# Reading the interface of a minibinder for an ABM domain

The target is an ABM domain-containing protein from Campylobacterota.

Target sequence: MVYCIAEFKAKKGKEDELFNILKALETSTHEENGCIQYKVMRKIESPFAEGEHYGIVFNEIWESKEIFETHCQMPYIVQFFQQQCLDKSGLVEKWNVNLFE

Starting binder: RESMPRLVAELIMLGGRGRNGDPRAQEAFLEKFEDLRSRVLSDPELNRPGGPARESLRILAAVAEELRAMQAAAQ

The predicted pose of the binder on its target:
């Protein structure tokens, strides 16, 4: 199994809109073979938090790294990243994807 | 030879890291981007107007220009 933490920082004033776009990815992603968990979450206040945080996180669990890589190649995932993360008109200021085992 | 979906997914990941200032990701992105561009321009089906590969090429070309500018500024 692999665990993914995908962090997204929205452009100023765009966090609610970005969250809704990310939330909409859950339905199709849950239908993918080997998707165990795919949940978007928003940061809430914590007295123990320090440093920069992005504000929005996908908490993901996949049966294998190969299955995770297949997810990353799905047309709707590629389209999201291109339109929202890479295109300058998109809602994402910066993003980071980390895998854990 | 990598599939087009895999190549595009890798470029997306490298582009994000390159924008965050990782010079190895910037270099890797620019090398893989030239592979993408060559493949799209040389295949009429991939280069069709309005197609997903041509849209990917447009967006990723803009990222390539941005990363080149960042490398130049870092001298």
């Amino acid at each position: 199994m692999v665990y993914c933490i995908a962090e997204f920082k929205a452009k100023k004033g765009k966090e609610d809109e970005l969250f809704n776009i990310l939330k909409a990815l859950e339905t199709s992603t849950h239908e993918e073979n080997g998707c165990i968990q795919y949940k978007v979450m928003r940061k809430i206040e914590s007295p123990f938090a320090e440093g920069e945080h992005y504000g929005i996180v996908f908490n993901e669990i996949w049966e294998s790294k190969e299955i995770f890589e297949t997810h990353c190649q799905m047309p709707y995932i590629v389209q999201f990243f291109q339109q929202q993360c890479l295109d300058k008109s998109g809602l994402v200021e910066k993003w980071n994807v980390n895998l854990f085992e | 030879r990598e599939s087009m979906p895999r190549l595009v997914a890798e470029l997306i990941m490298l582009g994000g890291r390159g924008r965050n200032g990782d010079p190895r990701a910037q270099e890797a992105f620019l090398e893989k981007f030239e592979d993408l561009r060559s493949r799209v321009l040389s295949d009429p089906e991939l280069n069709r107007p309005g197609g997903p590969a041509r849209e990917s090429l447009r967006i990723l070309a803009a990222v390539a220009e941005e990363l080149r500018a960042m490398q130049a500024a870092a001298q």

Nobody has measured binding here: every structure and effect is a computed prediction.

## Along the first helix

The first candidate carries p.Ile12Phe. The binder's Ile12, in helix 1, rests against the target's Val78, Phe81, Gln82 and Leu86. Predicted affinity falls sharply. Phenylalanine keeps those partners, but the binder's Arg58 loses its salt bridge to the target's Asp87. The ring may be too bulky, disturbing contacts farther away.

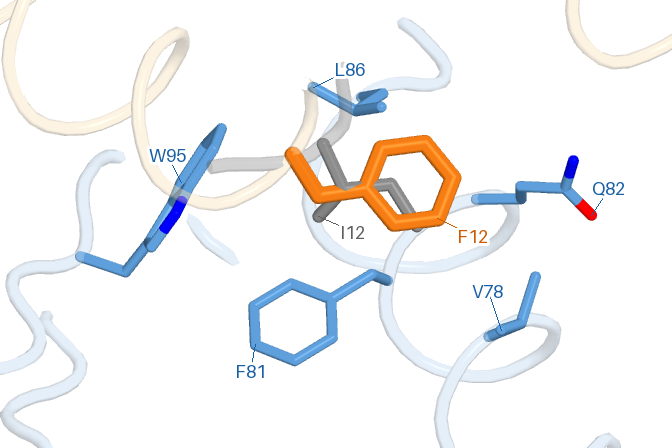
The p.Ile12Phe swap beside Val78, Phe81, Gln82 and Leu86, with the old side chain gray, the new one orange and target residues blue. Only one of the repeated predictions is pictured each time, with dashes for its possible hydrogen bonds; some don't hold up in repeat predictions, and the text doesn't count them.

With the starting design still the parent, p.Ala9Gly removes a methyl group that meets the target's Gln73. The predicted effect is strongly negative. Gly9 holds no lasting contact, and the binder's Ile12 leaves the target's Gln82. Glycine probably costs both packing and helix stability.

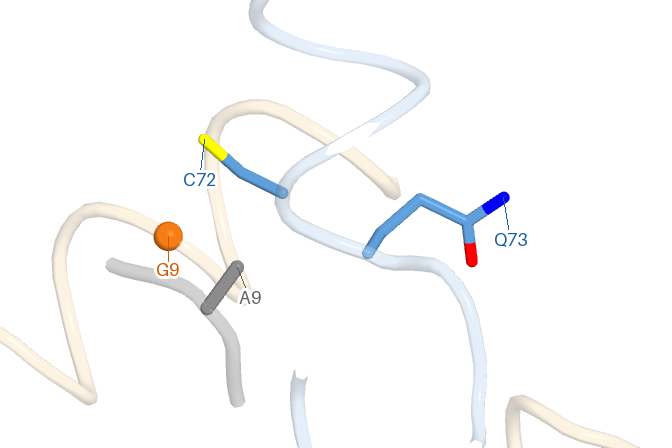
The p.Ala9Gly swap near the target's Cys72 and Gln73.

Next, p.Arg6Thr and p.Leu60Gly accompany p.Ile12Phe. Arg6 forms a salt bridge with the target's Glu69 and leans on Gln73, while Leu60, in helix 3, grazes the target's Leu86. Together they bring a steep fall in predicted affinity. Thr6 hydrogen-bonds to Gln73 without the salt bridge, Phe12 retains isoleucine's partners, and Gly60 loses touch. Phe12 already fares badly alone, so the other swaps are hard to judge.

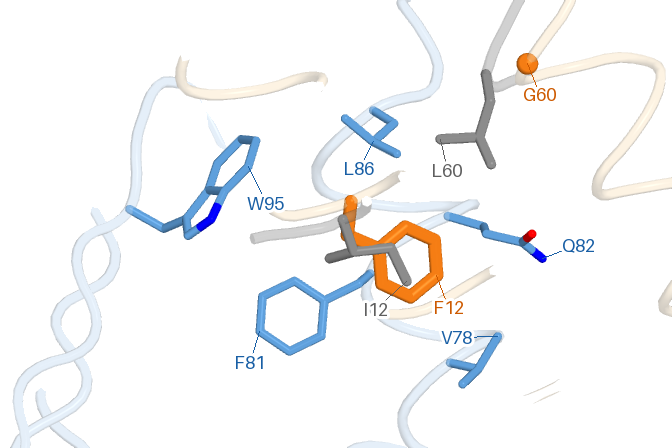
The p.Ile12Phe and p.Leu60Gly swaps with the target's Val78, Phe81 and Leu86.

## Around the target's Leu86

The binder's Arg19 hydrogen-bonds to the backbone of the target's Cys85 and Leu86 and also lies against Leu86. With p.Arg19Phe, predicted affinity falls. The ring meets the target's Leu86, Asp87 and Lys88, and the binder shifts. Phenylalanine cannot donate those hydrogen bonds, which may have held the pose.

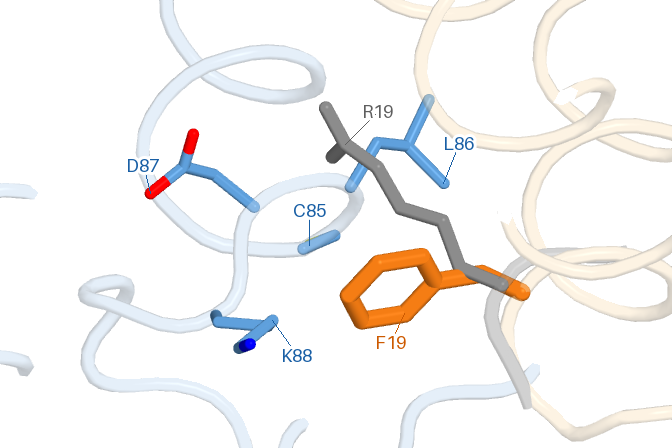
The p.Arg19Phe swap near the target's Cys85 through Lys88, with the old binder laid onto the new pose.

In helix 3, p.Glu66Ile replaces a glutamate that only brushes the target's Lys88. The predicted effect is heavily negative, and the model cannot place the binder reliably. Losing a negative charge near lysine could matter, though so faint a contact hardly explains the size of the drop.

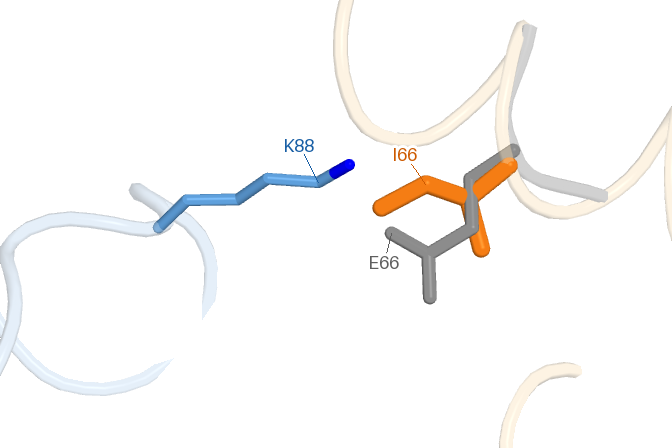
The p.Glu66Ile variant laid onto the parent's pose, beside the target's Lys88.

Another candidate, p.Arg19Val, puts a small branched residue where arginine bonds to the target's Cys85 and Leu86 backbone. Its predicted effect is negative. Val19 still touches Leu86, but the binder moves much as it did with phenylalanine. Large or small, a hydrophobic group seems a poor substitute for those hydrogen bonds.

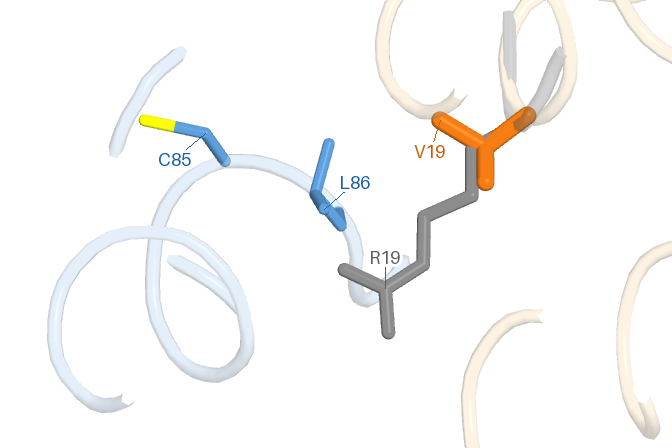
The p.Arg19Val swap near the target's Cys85 and Leu86, with the old binder laid onto the new pose.

The swaps p.Met4Leu, p.Gly15Ala and p.Ile59Val arrive together. Met4 and Gly15 have no regular target partner, while Ile59 sits against the target's Gln82 and Leu86. Predicted affinity rises, and this candidate becomes the parent. Leu4 stays clear of the target, Ala15 reaches its Trp95, and Val59 keeps only Leu86. The binder's Ala9 and Leu60 settle onto the target's Cys72 and Leu86, respectively, although Ile12 leaves Gln82 and Leu86, and Arg58 loses its salt bridge. A firmer helix and a closer fit are plausible, but no single swap can take the credit.

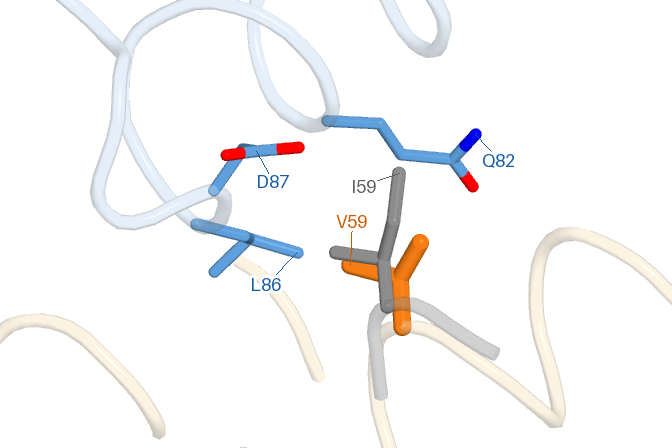
The p.Ile59Val swap with the target's Gln82, Leu86 and Asp87.

Then p.Leu60Trp enlarges the leucine now resting on the target's Leu86. Down goes predicted affinity, by a wide margin. Trp60 keeps that contact, but the binder's Ile12 and Met13 come away from the target's Val78 and Phe81, respectively. The large indole probably pushes helix 1 out of position.

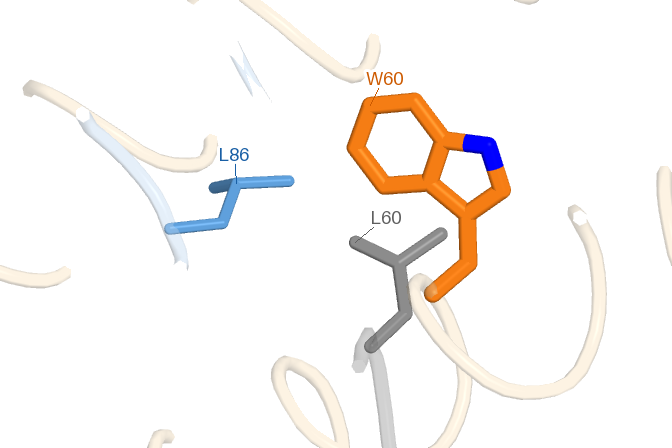
The p.Leu60Trp swap beside the target's Leu86.

## The face of helix 1

One candidate combines p.Arg6Ile, p.Ala9Val and p.Ala15Val. In the parent, Arg6 engages the target's Glu69 and Gln73, Ala9 its Cys72, and Ala15 its Trp95. The predicted effect is strongly negative. Both valines keep their partners, and Val15 adds the target's Leu86, but Ile6 makes only glancing contacts. The missing salt bridge, crowding by the valines, or both could be responsible.

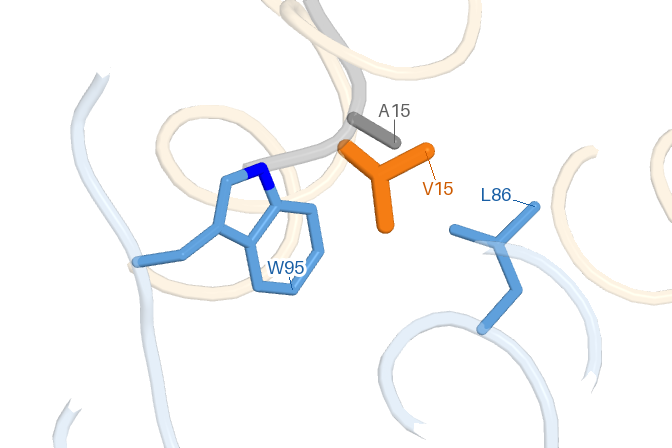
The p.Ala15Val swap with the target's Leu86 and Trp95.

In the loop before helix 1, p.Ser3Val changes a serine that just skims the target's Gln73. Predicted affinity falls. Val3 finds no stable partner, and the contacts say little about why that matters. Serine may better suit the start of a helix.

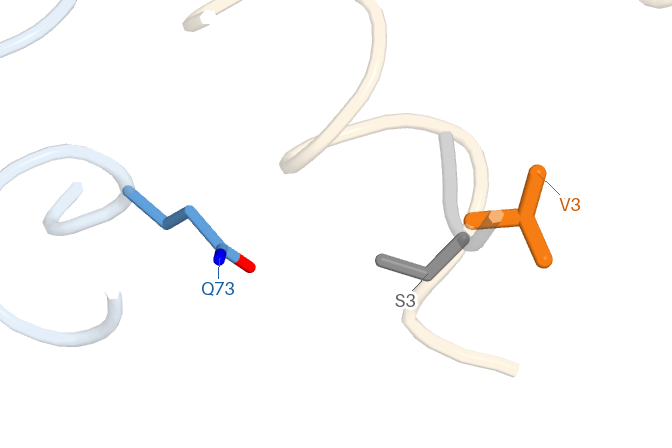
The p.Ser3Val swap near the target's Gln73.

With p.Arg6Asn, a shorter, neutral side chain replaces the arginine that contacts the target's Glu69 and Gln73. The predicted effect is negative. Asn6 scarcely reaches Gln73 and forms no salt bridge, suggesting that polarity alone cannot replace length and charge.

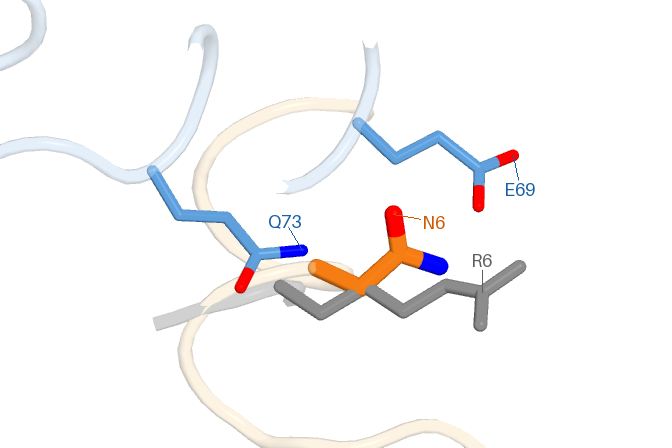
The p.Arg6Asn swap with the target's Glu69 and Gln73.

Now p.Val8Tyr, p.Ile12Met and p.Arg19Ile come as a set. Val8 lightly touches the target's Val78 and Gln82. Ile12 lies on the target's Val78 and Phe81, with a backbone hydrogen bond to Trp95, and Arg19 holds the target's Cys85 and Leu86 backbone. Predicted affinity plunges. No dependable pose emerges, so there are no contacts to help apportion the loss.

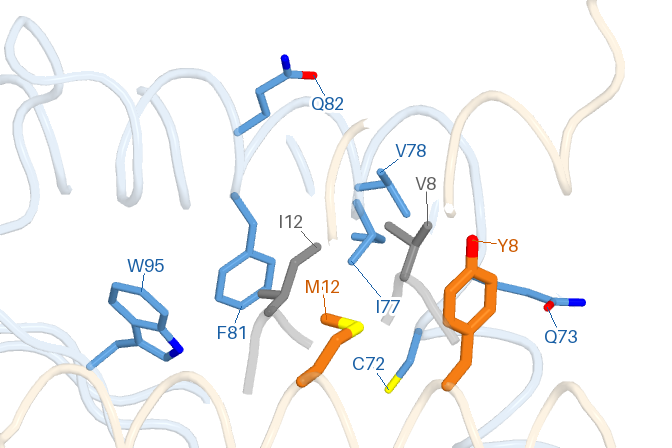
The p.Ile12Met and p.Val8Tyr swaps near the target's Gln73, Val78, Phe81 and Trp95.

The next candidate has p.Pro5Ser, p.Gly16Pro and p.Arg48Glu. Pro5 rests on the target's Gln73, Gly16 grazes its Trp95, and Arg48 sits in a loop without a target partner. The predicted effect comes out negative. Ser5 adds a hydrogen bond to Gln73 and Glu48 remains unengaged. Pro16 presses on Trp95 while the binder's Ala15 loses it. Proline may distort the helix, though this combination cannot establish that.

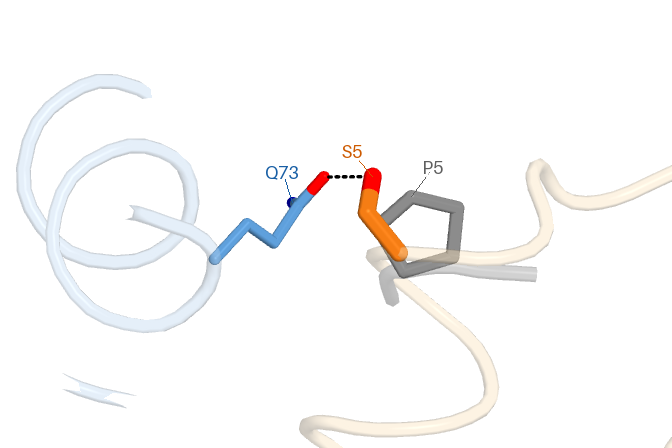
The p.Pro5Ser swap beside the target's Gln73.

On its own, p.Arg6Ile again removes the arginine that meets the target's Glu69 and Gln73. The fall in predicted affinity is large. Ile6 only brushes Gln73, and the binder's Ile12 slips off the target's Val78. As with asparagine, the salt bridge is gone, and it may help seat the whole helix.

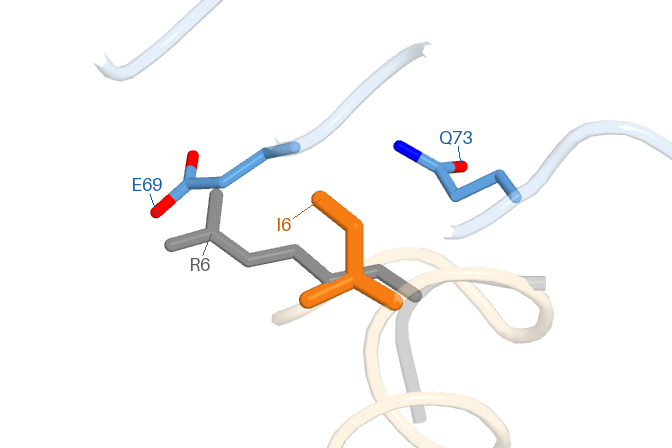
The p.Arg6Ile swap with the target's Glu69 and Gln73.

Here p.Ile12Leu joins p.Arg17Lys and p.Arg19Met. Ile12 contacts the target's Val78, Phe81 and Trp95, Arg17 skims its Asn96, and Arg19 bonds to its Cys85 and Leu86 backbone. Though the swaps look modest, the predicted effect is severely negative. The binder shifts: Leu12 retains only Phe81, Lys17 loses contact, and Met19 hardly meets Leu86. Disturbing two likely anchors at once may explain it.

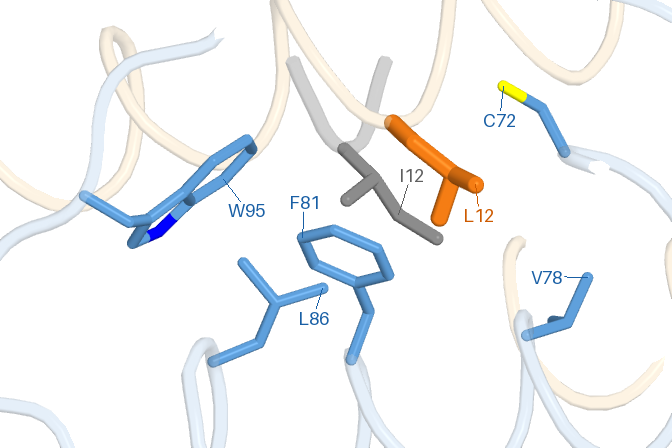
The p.Ile12Leu swap with the target's Val78, Phe81, Leu86 and Trp95.

## Near the target's Val78 and Gln82, and beyond

In helix 3, p.Ser56Arg replaces a serine that hydrogen-bonds to the target's Gln82. Predicted affinity rises, making this the new parent. Arg56 itself only grazes the target's Val78 and Gln82. However, the binder's Arg6 gains a backbone hydrogen bond with the target's Gln73, and Ala9 moves against that glutamine as Pro5 leaves it. The benefit may come indirectly, through how helix 1 sits.

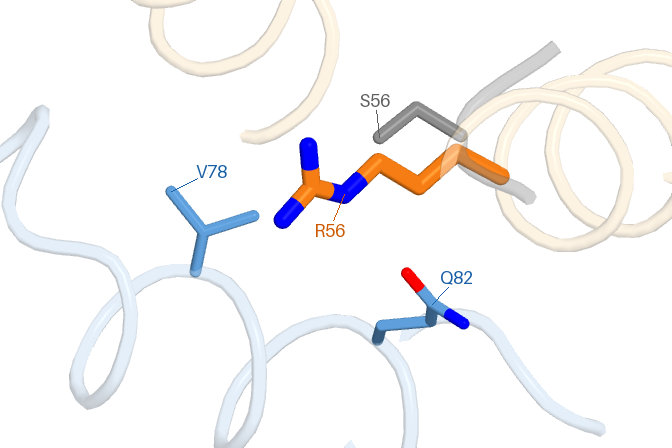
The p.Ser56Arg swap near the target's Val78 and Gln82.

Taken alone, p.Ile12Leu just moves a branch in the residue touching the target's Val78, Phe81 and Trp95. Predicted affinity falls steeply. Leu12 covers Val78, Phe81 and Leu86 but lacks the backbone hydrogen bond to Trp95. Together with the phenylalanine result, this suggests the site depends on isoleucine's particular shape.

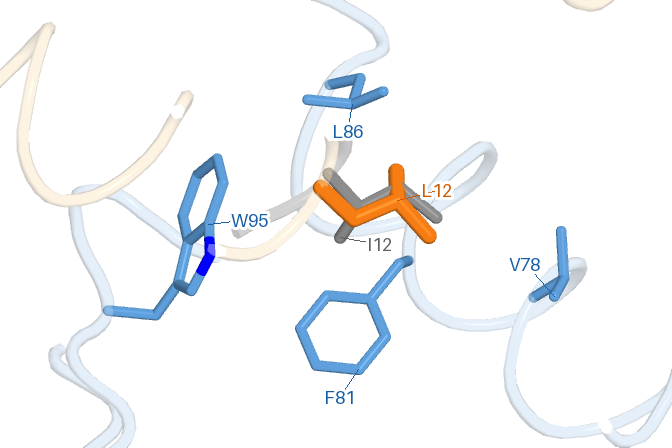
The p.Ile12Leu swap among the target's Val78, Phe81, Leu86 and Trp95.

Over in helix 2, p.Leu36Tyr changes a residue with no lasting target contact. The predicted effect is positive, and the swap is kept. Tyr36 also stays off the target, but the binder's Val8 now meets the target's Val78, and Arg56 lies against Gln82 and hydrogen-bonds to it. The binder's Ala9 and Leu60 give up the target's Gln73 and Leu86, respectively. Tyrosine may adjust how the binder's helices pack, though the contacts show no direct cause.

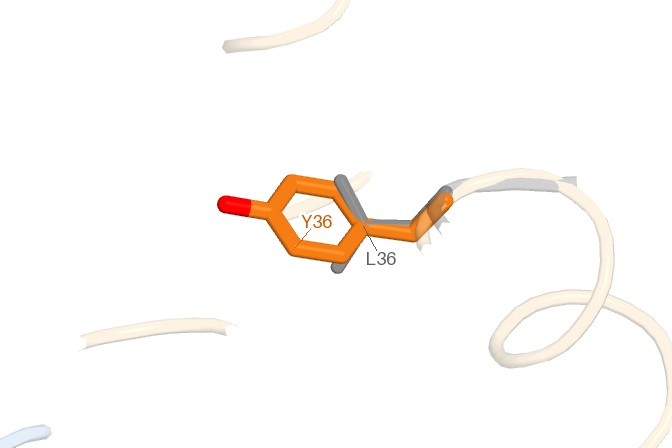
The p.Leu36Tyr swap, with no target residue close enough to draw.

## The whole interface

The best design carries p.Met4Leu, p.Gly15Ala, p.Leu36Tyr, p.Ser56Arg and p.Ile59Val. Its predicted affinity is far above that of the start, and its interface is modelled with confidence.

Final binder: RESLPRLVAELIMLAGRGRNGDPRAQEAFLEKFEDYRSRVLSDPELNRPGGPARERLRVLAAVAEELRAMQAAAQ

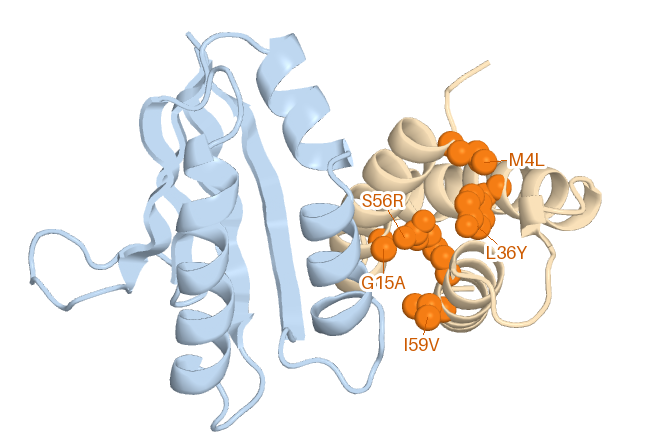
The final complex, with the target pale blue, the binder pale orange and the changed side chains as orange spheres.

The predictions favor a binder whose first helix has an arginine anchor toward each end. Arg6 supplies reach and positive charge for the target's Glu69, and Arg19 donates hydrogen bonds to the target's Cys85 and Leu86 backbone. Between them, Ile12 fits the target's Val78 and Phe81, with Met13 also on Phe81. Small alanines at binder positions 9 and 15 face the target's Cys72 and Trp95.

In helix 3, the favored design sets compact, hydrophobic Val59 and Val63 against the target's Leu86. The long, polar Arg56 meets the target's Gln82, and acidic Glu66 forms a salt bridge with its Lys88. Behind the interface, tyrosine is preferred to leucine at binder position 36.

The predictions argue against uncharged replacements for the binder's Arg6, Arg19 or Glu66, valine at position 3, glycine at 9, bulky rings at 12 or 60, and even the small step from Ile12 to leucine.